User: The target is a class II aldolase/adducin N-terminal domain-containing protein from unclassified Thermoplasmatales: MHRFNFKNFSFQTFYLSKEICNCPQIPEVLLTIKKLKTLDILKDILEISISMKYGKRILINARNTNFDEIKAVDFLEIVDYDPLKKVLLVMGIKEPLIETPIHWIIHHARDEVKAIIQINNKIFIEKFQKKLPITNKEYQSGTLEQAKEILFKLRNNKMVGIKNQGLLFVGNNLKEVEDLVINKFEELI

The starting design is an 89-residue minibinder: MDRREYDQLTRFQRLILRAALQPRDPELFVFLFNYAKDRFDDRSFRILKRFLRERRGDFFDRYFQKPDEFFRERRRVLRELFSIDFDDD

Co-folded model of the target and the binder:
Amino acid sequence: MHRFNFKNFSFQTFYLSKEICNCPQIPEVLLTIKKLKTLDILKDILEISISMKYGKRILINARNTNFDEIKAVDFLEIVDYDPLKKVLLVMGIKEPLIETPIHWIIHHARDEVKAIIQINNKIFIEKFQKKLPITNKEYQSGTLEQAKEILFKLRNNKMVGIKNQGLLFVGNNLKEVEDLVINKFEELI
Amino acid sequence: MDRREYDQLTRFQRLILRAALQPRDPELFVFLFNYAKDRFDDRSFRILKRFLRERRGDFFDRYFQKPDEFFRERRRVLRELFSIDFDDD
């Protein structure tokens, strides 16, 4: 796993319970991953985080997910995050991704954002230069500084390139975000 | 009072209370208490407070005499940092 800058940003994770996630939206996430893998440019290099609002919590995939064999154990529910104390409260088994706080912040800051797809491959920053907004600086993943610029770029857009990290897409539901991803990657053909 | 009130909490609310009763980390206790203050209805929060006061009295009184300051500070920072308005509810 090529997670960049893990040592430079940290948050504490507390597990309210260590139980396999029982979110009914998991099958929908699995279908989206299958659909994204049908794109030739993504099929062998897909590194992704997907999150969805689920009631008052957020469903998100965890670290060390095998995208060829995703199971319920590969998901967490985010109960809350405190960005000042850098404390993340979850339910689930596995460890959260380093970008998990960013997903929480975006969902919490923008009520209309109910789904996020983040594609963690920086090669696409160059390929999408001038085709979507890109953050002005390189930020440590998960930081408030990163979140602030991402949110600023998303005021008028549903997608943003995160310099040196990858692409982030947002929308009101997972199907909308899936369509945004597919349509944007079809522009490269 | 103990069993009947506990049974009035939802399963999720009981998870929060049980985690807050395991007091090894003061930051976790603070986080869970303030989560409940923000997210529980008034009746459920009063039940949680009573259980915590009974079982975590010294710890509760020491760290939570002014819990409203915690929420005001968190909300203020999020408002300033992200340029968003939170509901006052």

How does it sit?

Expert: Every structure and effect described here is computed rather than measured. Binder helices 2 and 3 cover a largely nonpolar target patch including Leu16, Val79, Leu89 and Met91. Helix 6 follows the target's Asp80 to Lys85 stretch and reaches its Leu144. Each design mutates the best binder so far, the template.

User: Binder Arg74 forms a salt bridge with target Asp80. Would R74F be a step backward?

Expert: Yes, predicted binding worsens greatly. No reliable pose emerges, plausibly because phenylalanine cannot replace the charge pair.

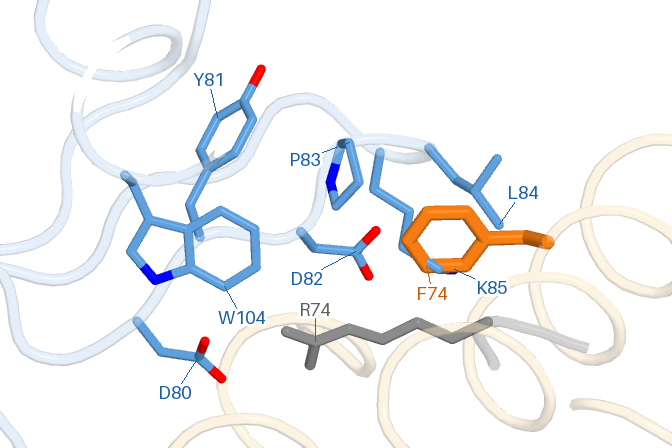
R74F overlaid on the template's pose near target Asp80 and Asp82, with the old side chain gray, the new one orange and target residues blue. Throughout, dashed lines are the polar contacts of just the one model drawn; the discussion ignores those that don't recur across predictions.

User: Binder Phe12 touches target Leu16, Val79 and Met91, while Phe31 meets target Asp80, Asp82, Val87 and Leu89. Can F12A+F31L be regarded as beneficial?

Expert: No, it is predicted to be detrimental. The binder's placement becomes uncertain. Smaller side chains probably cover the patch less well, though neither mutation is isolated.

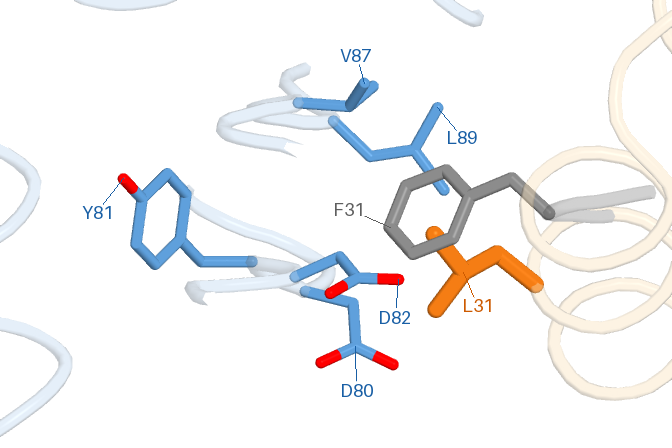
F31L beside target Asp80, Asp82, Val87 and Leu89.

User: Binder Asp25 grazes target Phe14, and Phe70 rests against target Lys85. Is D25N+F70H bad news for binding?

Expert: No, the prediction is good news, and this becomes the template. Asn25 still grazes Phe14, while His70 hydrogen-bonds to target Asp82 and touches Leu84 and Lys85. Binder Arg74 gains a salt bridge to Asp82, and binder Ile84 reaches target Phe152. A polar ring may suit this charged site better, but the mutations share the credit.

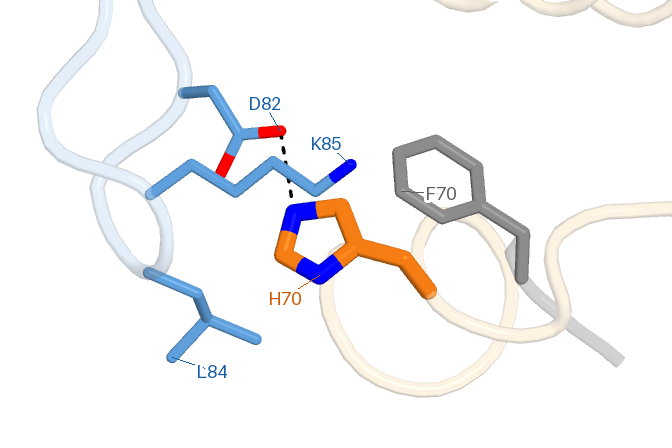
F70H beside target Asp82, Leu84 and Lys85.

User: Binder Phe82 touches target His108 and Ala109; the binder's Glu5, Pro23 and Val30 make no lasting contact. E5L+P23T+V30L+F82K would impair recognition. True?

Expert: Not true; predicted recognition improves, and all four enter the template. Of these, only Lys82 touches the target, at Ala109, and binder Asp85 loses its salt bridge to target Arg110. The contacts do not explain the gain.

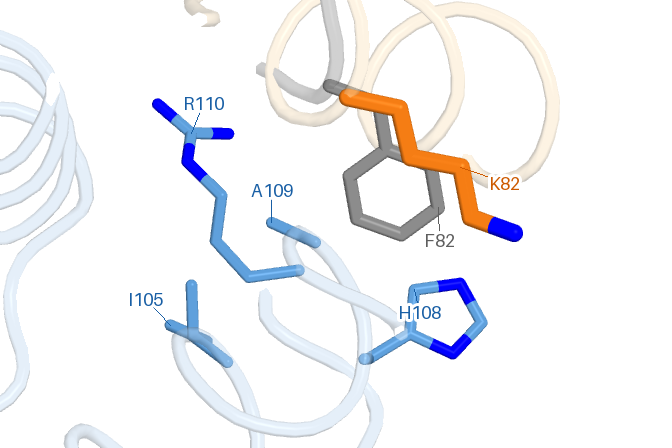
F82K near target His108, Ala109 and Arg110.

User: Binder Phe12 and Leu15 share target Leu16, Arg74 pairs with target Asp80, and Leu81 meets target Lys148 and Leu151. Would F12K+L15K+R74A+L81H be a step backward?

Expert: Yes, predicted binding falls sharply. There is no dependable pose, perhaps because nonpolar packing and a salt bridge are removed together.

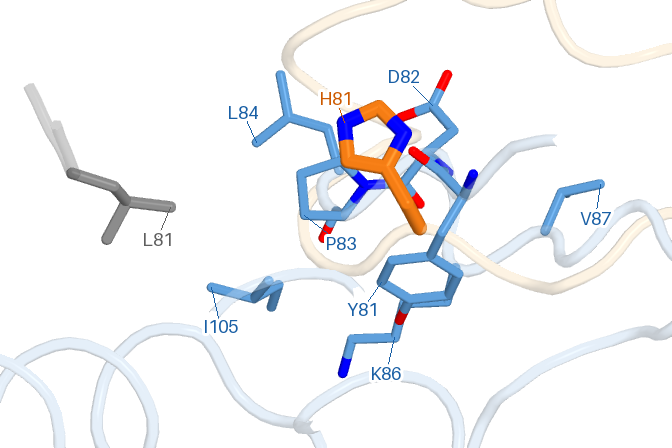
L81H overlaid on the template's pose, with target Pro83, Leu84 and Ile105.

User: Binder Ile16 touches target Leu16, and Ile84 lies against target Lys148, Leu151, Phe152 and Arg155. Changing them along with Phe12 and Arg74, is F12E+I16L+R74Y+I84W beneficial?

Expert: No, it is computed to be highly detrimental. Glu12 trades packing for a salt bridge with target Arg57, and Tyr74 hydrogen-bonds to target Asp80 without pairing charges. Binder Leu16 only brushes target Leu16, and Trp84 loses target Lys148 and Phe152. The new polar contacts apparently cannot repay these losses.

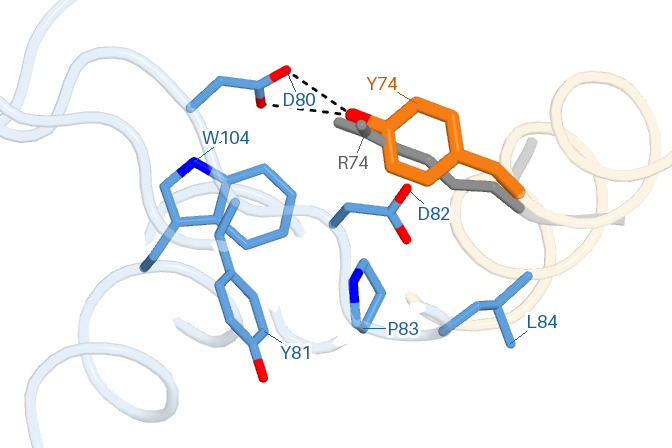
R74Y beside target Asp80, Asp82 and Pro83.

User: Binder Glu27 touches target Lys85, Lys82 touches target Ala109, and Arg74 and Ile84 sit as before. Is E27M+R74F+K82A+I84L bad news?

Expert: Yes, very bad news for predicted binding. Met27 adds target Val87 and Ala82 keeps Ala109, but Phe74 lies against target Asp82, Pro83 and Trp104 with no salt bridge, and binder Leu84 makes only glancing contact. Since R74F is damaging alone, it probably contributes here.

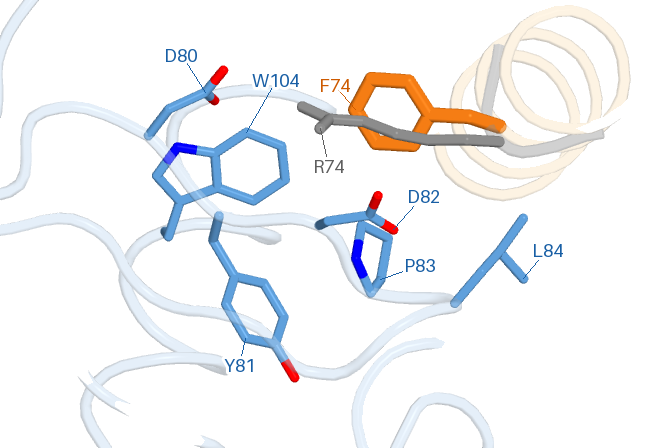
R74F among target Asp80, Asp82, Pro83 and Trp104.

User: Binder Glu27 leans on target Lys85, while binder Leu48 has no steady partner. E27D+L48F would impair recognition. True?

Expert: Not true; predicted recognition stays about level, and the template stands. Asp27 just skims Lys85, Phe48 stays out of contact, and binder Asp85 regains its bridge to target Arg110. The glutamate's contact seems to add little.

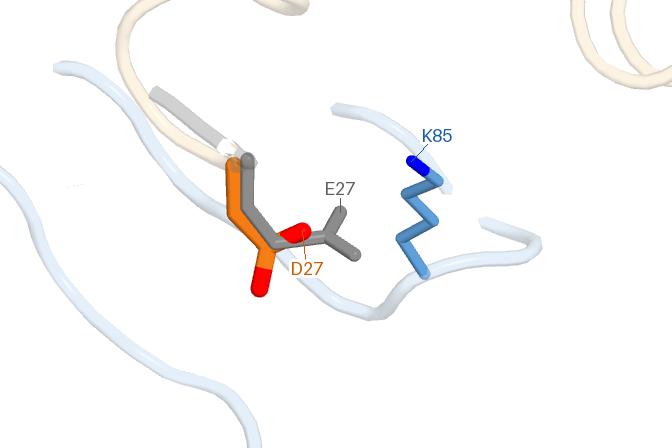
E27D beside target Lys85.

User: Binder His70 hydrogen-bonds to target Asp82, while Phe12, Leu15 and Leu81 pack as described. Would F12V+L15H+H70W+L81A be a step backward?

Expert: Yes, a long one in the prediction. The binder finds no convincing placement. Reduced packing and a bulkier ring at position 70 could both contribute.

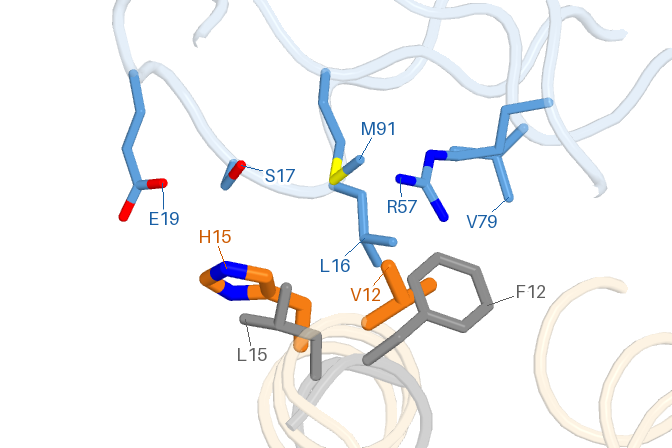
F12V and L15H near target Leu16, Ser17, Val79 and Met91.

User: In binder helix 6, Phe71 grazes target Asp82, Glu73 touches target Leu84, Leu78 meets target Pro83, Trp104 and His108, and Leu81 meets target Lys148 and Leu151. Can F71M+E73H+L78Q+L81R be considered beneficial?

Expert: No, it is predicted to be strongly detrimental. The pose shifts: Met71 and Gln78 lack steady contacts, His73 meets target Lys85, Arg81 meets target Trp104, and binder His70 loses its hydrogen bond. Polar replacements for the leucines may unseat the helix.

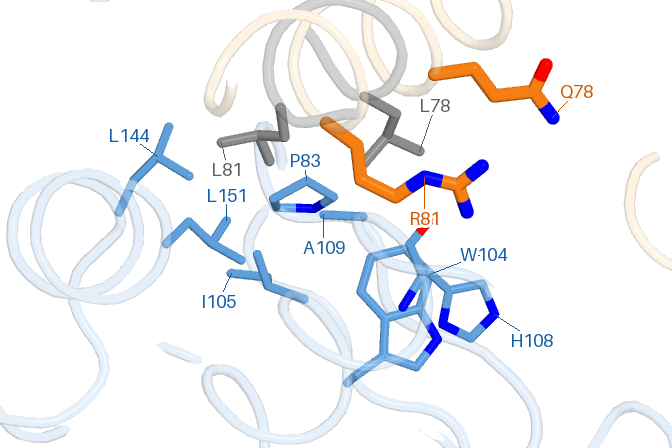
L81R and L78Q near target Pro83, Trp104, His108 and Leu151.

User: Binder Tyr35 rests on target Val79 and Asp80, with Phe12 and Ile16 on target Leu16 and Phe71 grazing target Asp82. Is F12L+I16W+Y35D+F71Y bad news?

Expert: Yes, modelled binding is far weaker. Trp16 reaches more of the patch and Tyr71 still grazes Asp82, but Leu12 keeps only target Met91, and Asp35 sits close to target Asp80. Lost packing and charge repulsion are plausible causes.

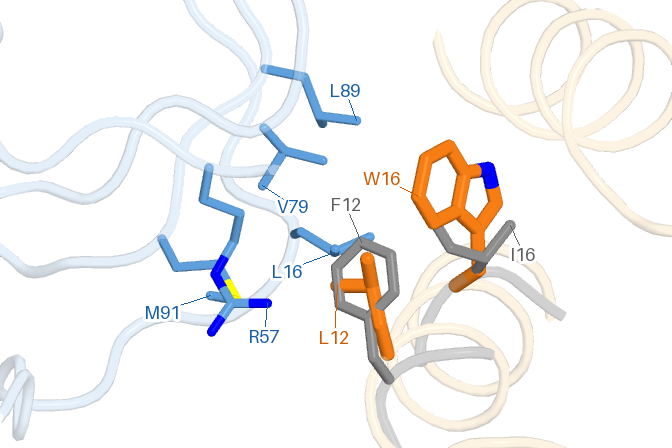
F12L and I16W beside target Leu16, Val79, Leu89 and Met91.

User: Binder Ile16 touches target Leu16, and Leu81 touches target Lys148 and Leu151. I16V+L81I would impair recognition. True?

Expert: Not true; computed recognition holds roughly steady, so the template is unchanged. Val16 retains its partner, and Ile81 meets target Ile105, Leu144 and Leu151. Both sites appear to tolerate similar nonpolar side chains.

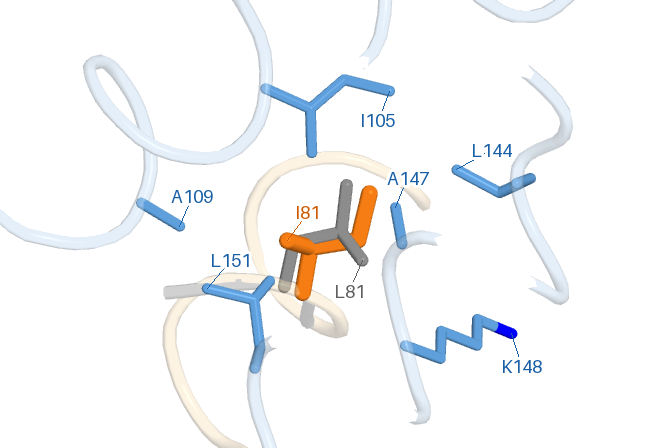
L81I among target Ile105, Leu144, Lys148 and Leu151.

User: Binder Glu27 still rests against target Lys85. Would E27Y be a step backward?

Expert: No, it is a large predicted step forward and becomes the template. Tyr27 hydrogen-bonds to target Asp82 and lies against it, Lys85 and Val87. The ring likely supplies packing surface while positioning its hydroxyl for the carboxylate.

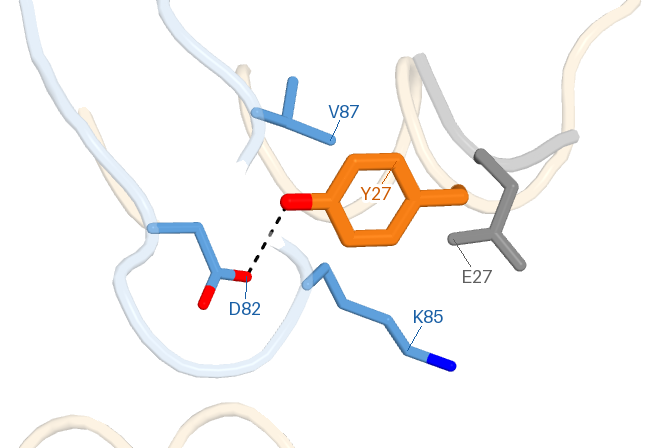
E27Y beside target Asp82, Lys85 and Val87.

User: Given those contacts of binder Tyr27, can Y27D be regarded as beneficial?

Expert: No, it is very detrimental to predicted binding. Asp27 forms a salt bridge with target Lys85, which apparently cannot replace the ring's packing and hydrogen bond.

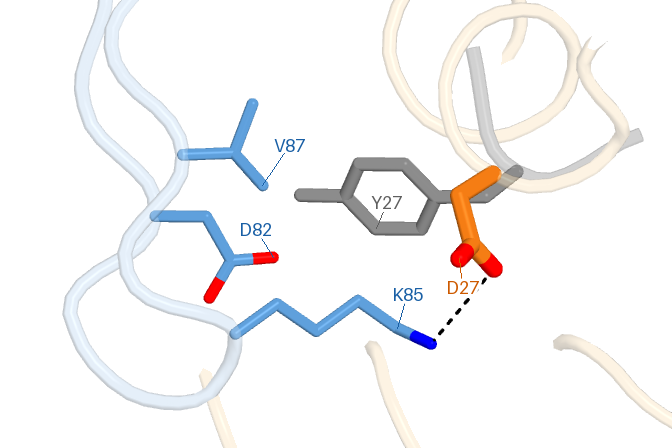
Y27D beside target Asp82, Lys85 and Val87.

User: Binder Gln22 has no lasting contact, while Tyr27 bonds to target Asp82. Is Q22R+Y27D bad news?

Expert: Yes, expected binding drops steeply. Arg22 finds no steady partner, and Asp27 again pairs with target Lys85. Losing the tyrosine probably accounts for the drop, since Y27D alone behaves similarly.

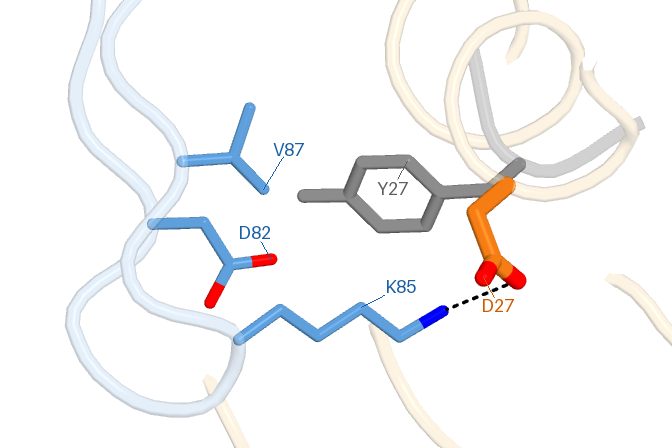
Y27D from the double mutation, near target Asp82, Lys85 and Val87.

User: Which design is best overall?

Expert: The one carrying E5L+P23T+D25N+E27Y+V30L+F70H+F82K, predicted to bind far better than the start, with a confidently modelled interface: MDRRLYDQLTRFQRLILRAALQTRNPYLFLFLFNYAKDRFDDRSFRILKRFLRERRGDFFDRYFQKPDEHFRERRRVLRELKSIDFDDD

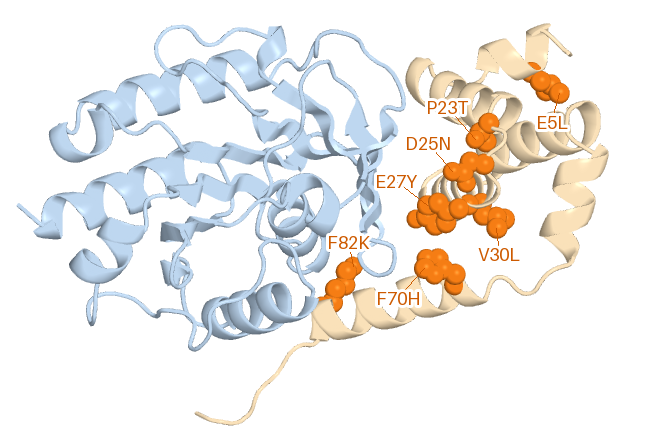
The final complex, with the target pale blue, the binder pale orange and side chains differing from the start as orange spheres.

User: What does this target want from a binder?

Expert: The predictions favor polar partners for the target's two aspartates: binder Arg74 to pair with Asp80, and hydrogen-bonding rings, Tyr27 and His70, for Asp82. Single mutations support Arg74 and Tyr27, whereas His70 arrives with another change.

They also favor nonpolar cover on either side, though that evidence comes from combined mutations. Binder Phe12, Phe31 and Tyr35 lay aromatic rings on the target's strands, with Leu15 and Ile16 against target Leu16. Binder Leu78, Leu81 and Ile84 bring aliphatic side chains to the target's helices, and conservative swaps at binder positions 16 and 81 appear tolerated.

On the binder, the predictions argue against removing the charge at 74, replacing Tyr27 with an acid, shrinking Phe12 and Phe31 together, making the interface leucines polar, or placing an acid beside target Asp80. A new salt bridge need not make up for the packing it displaces.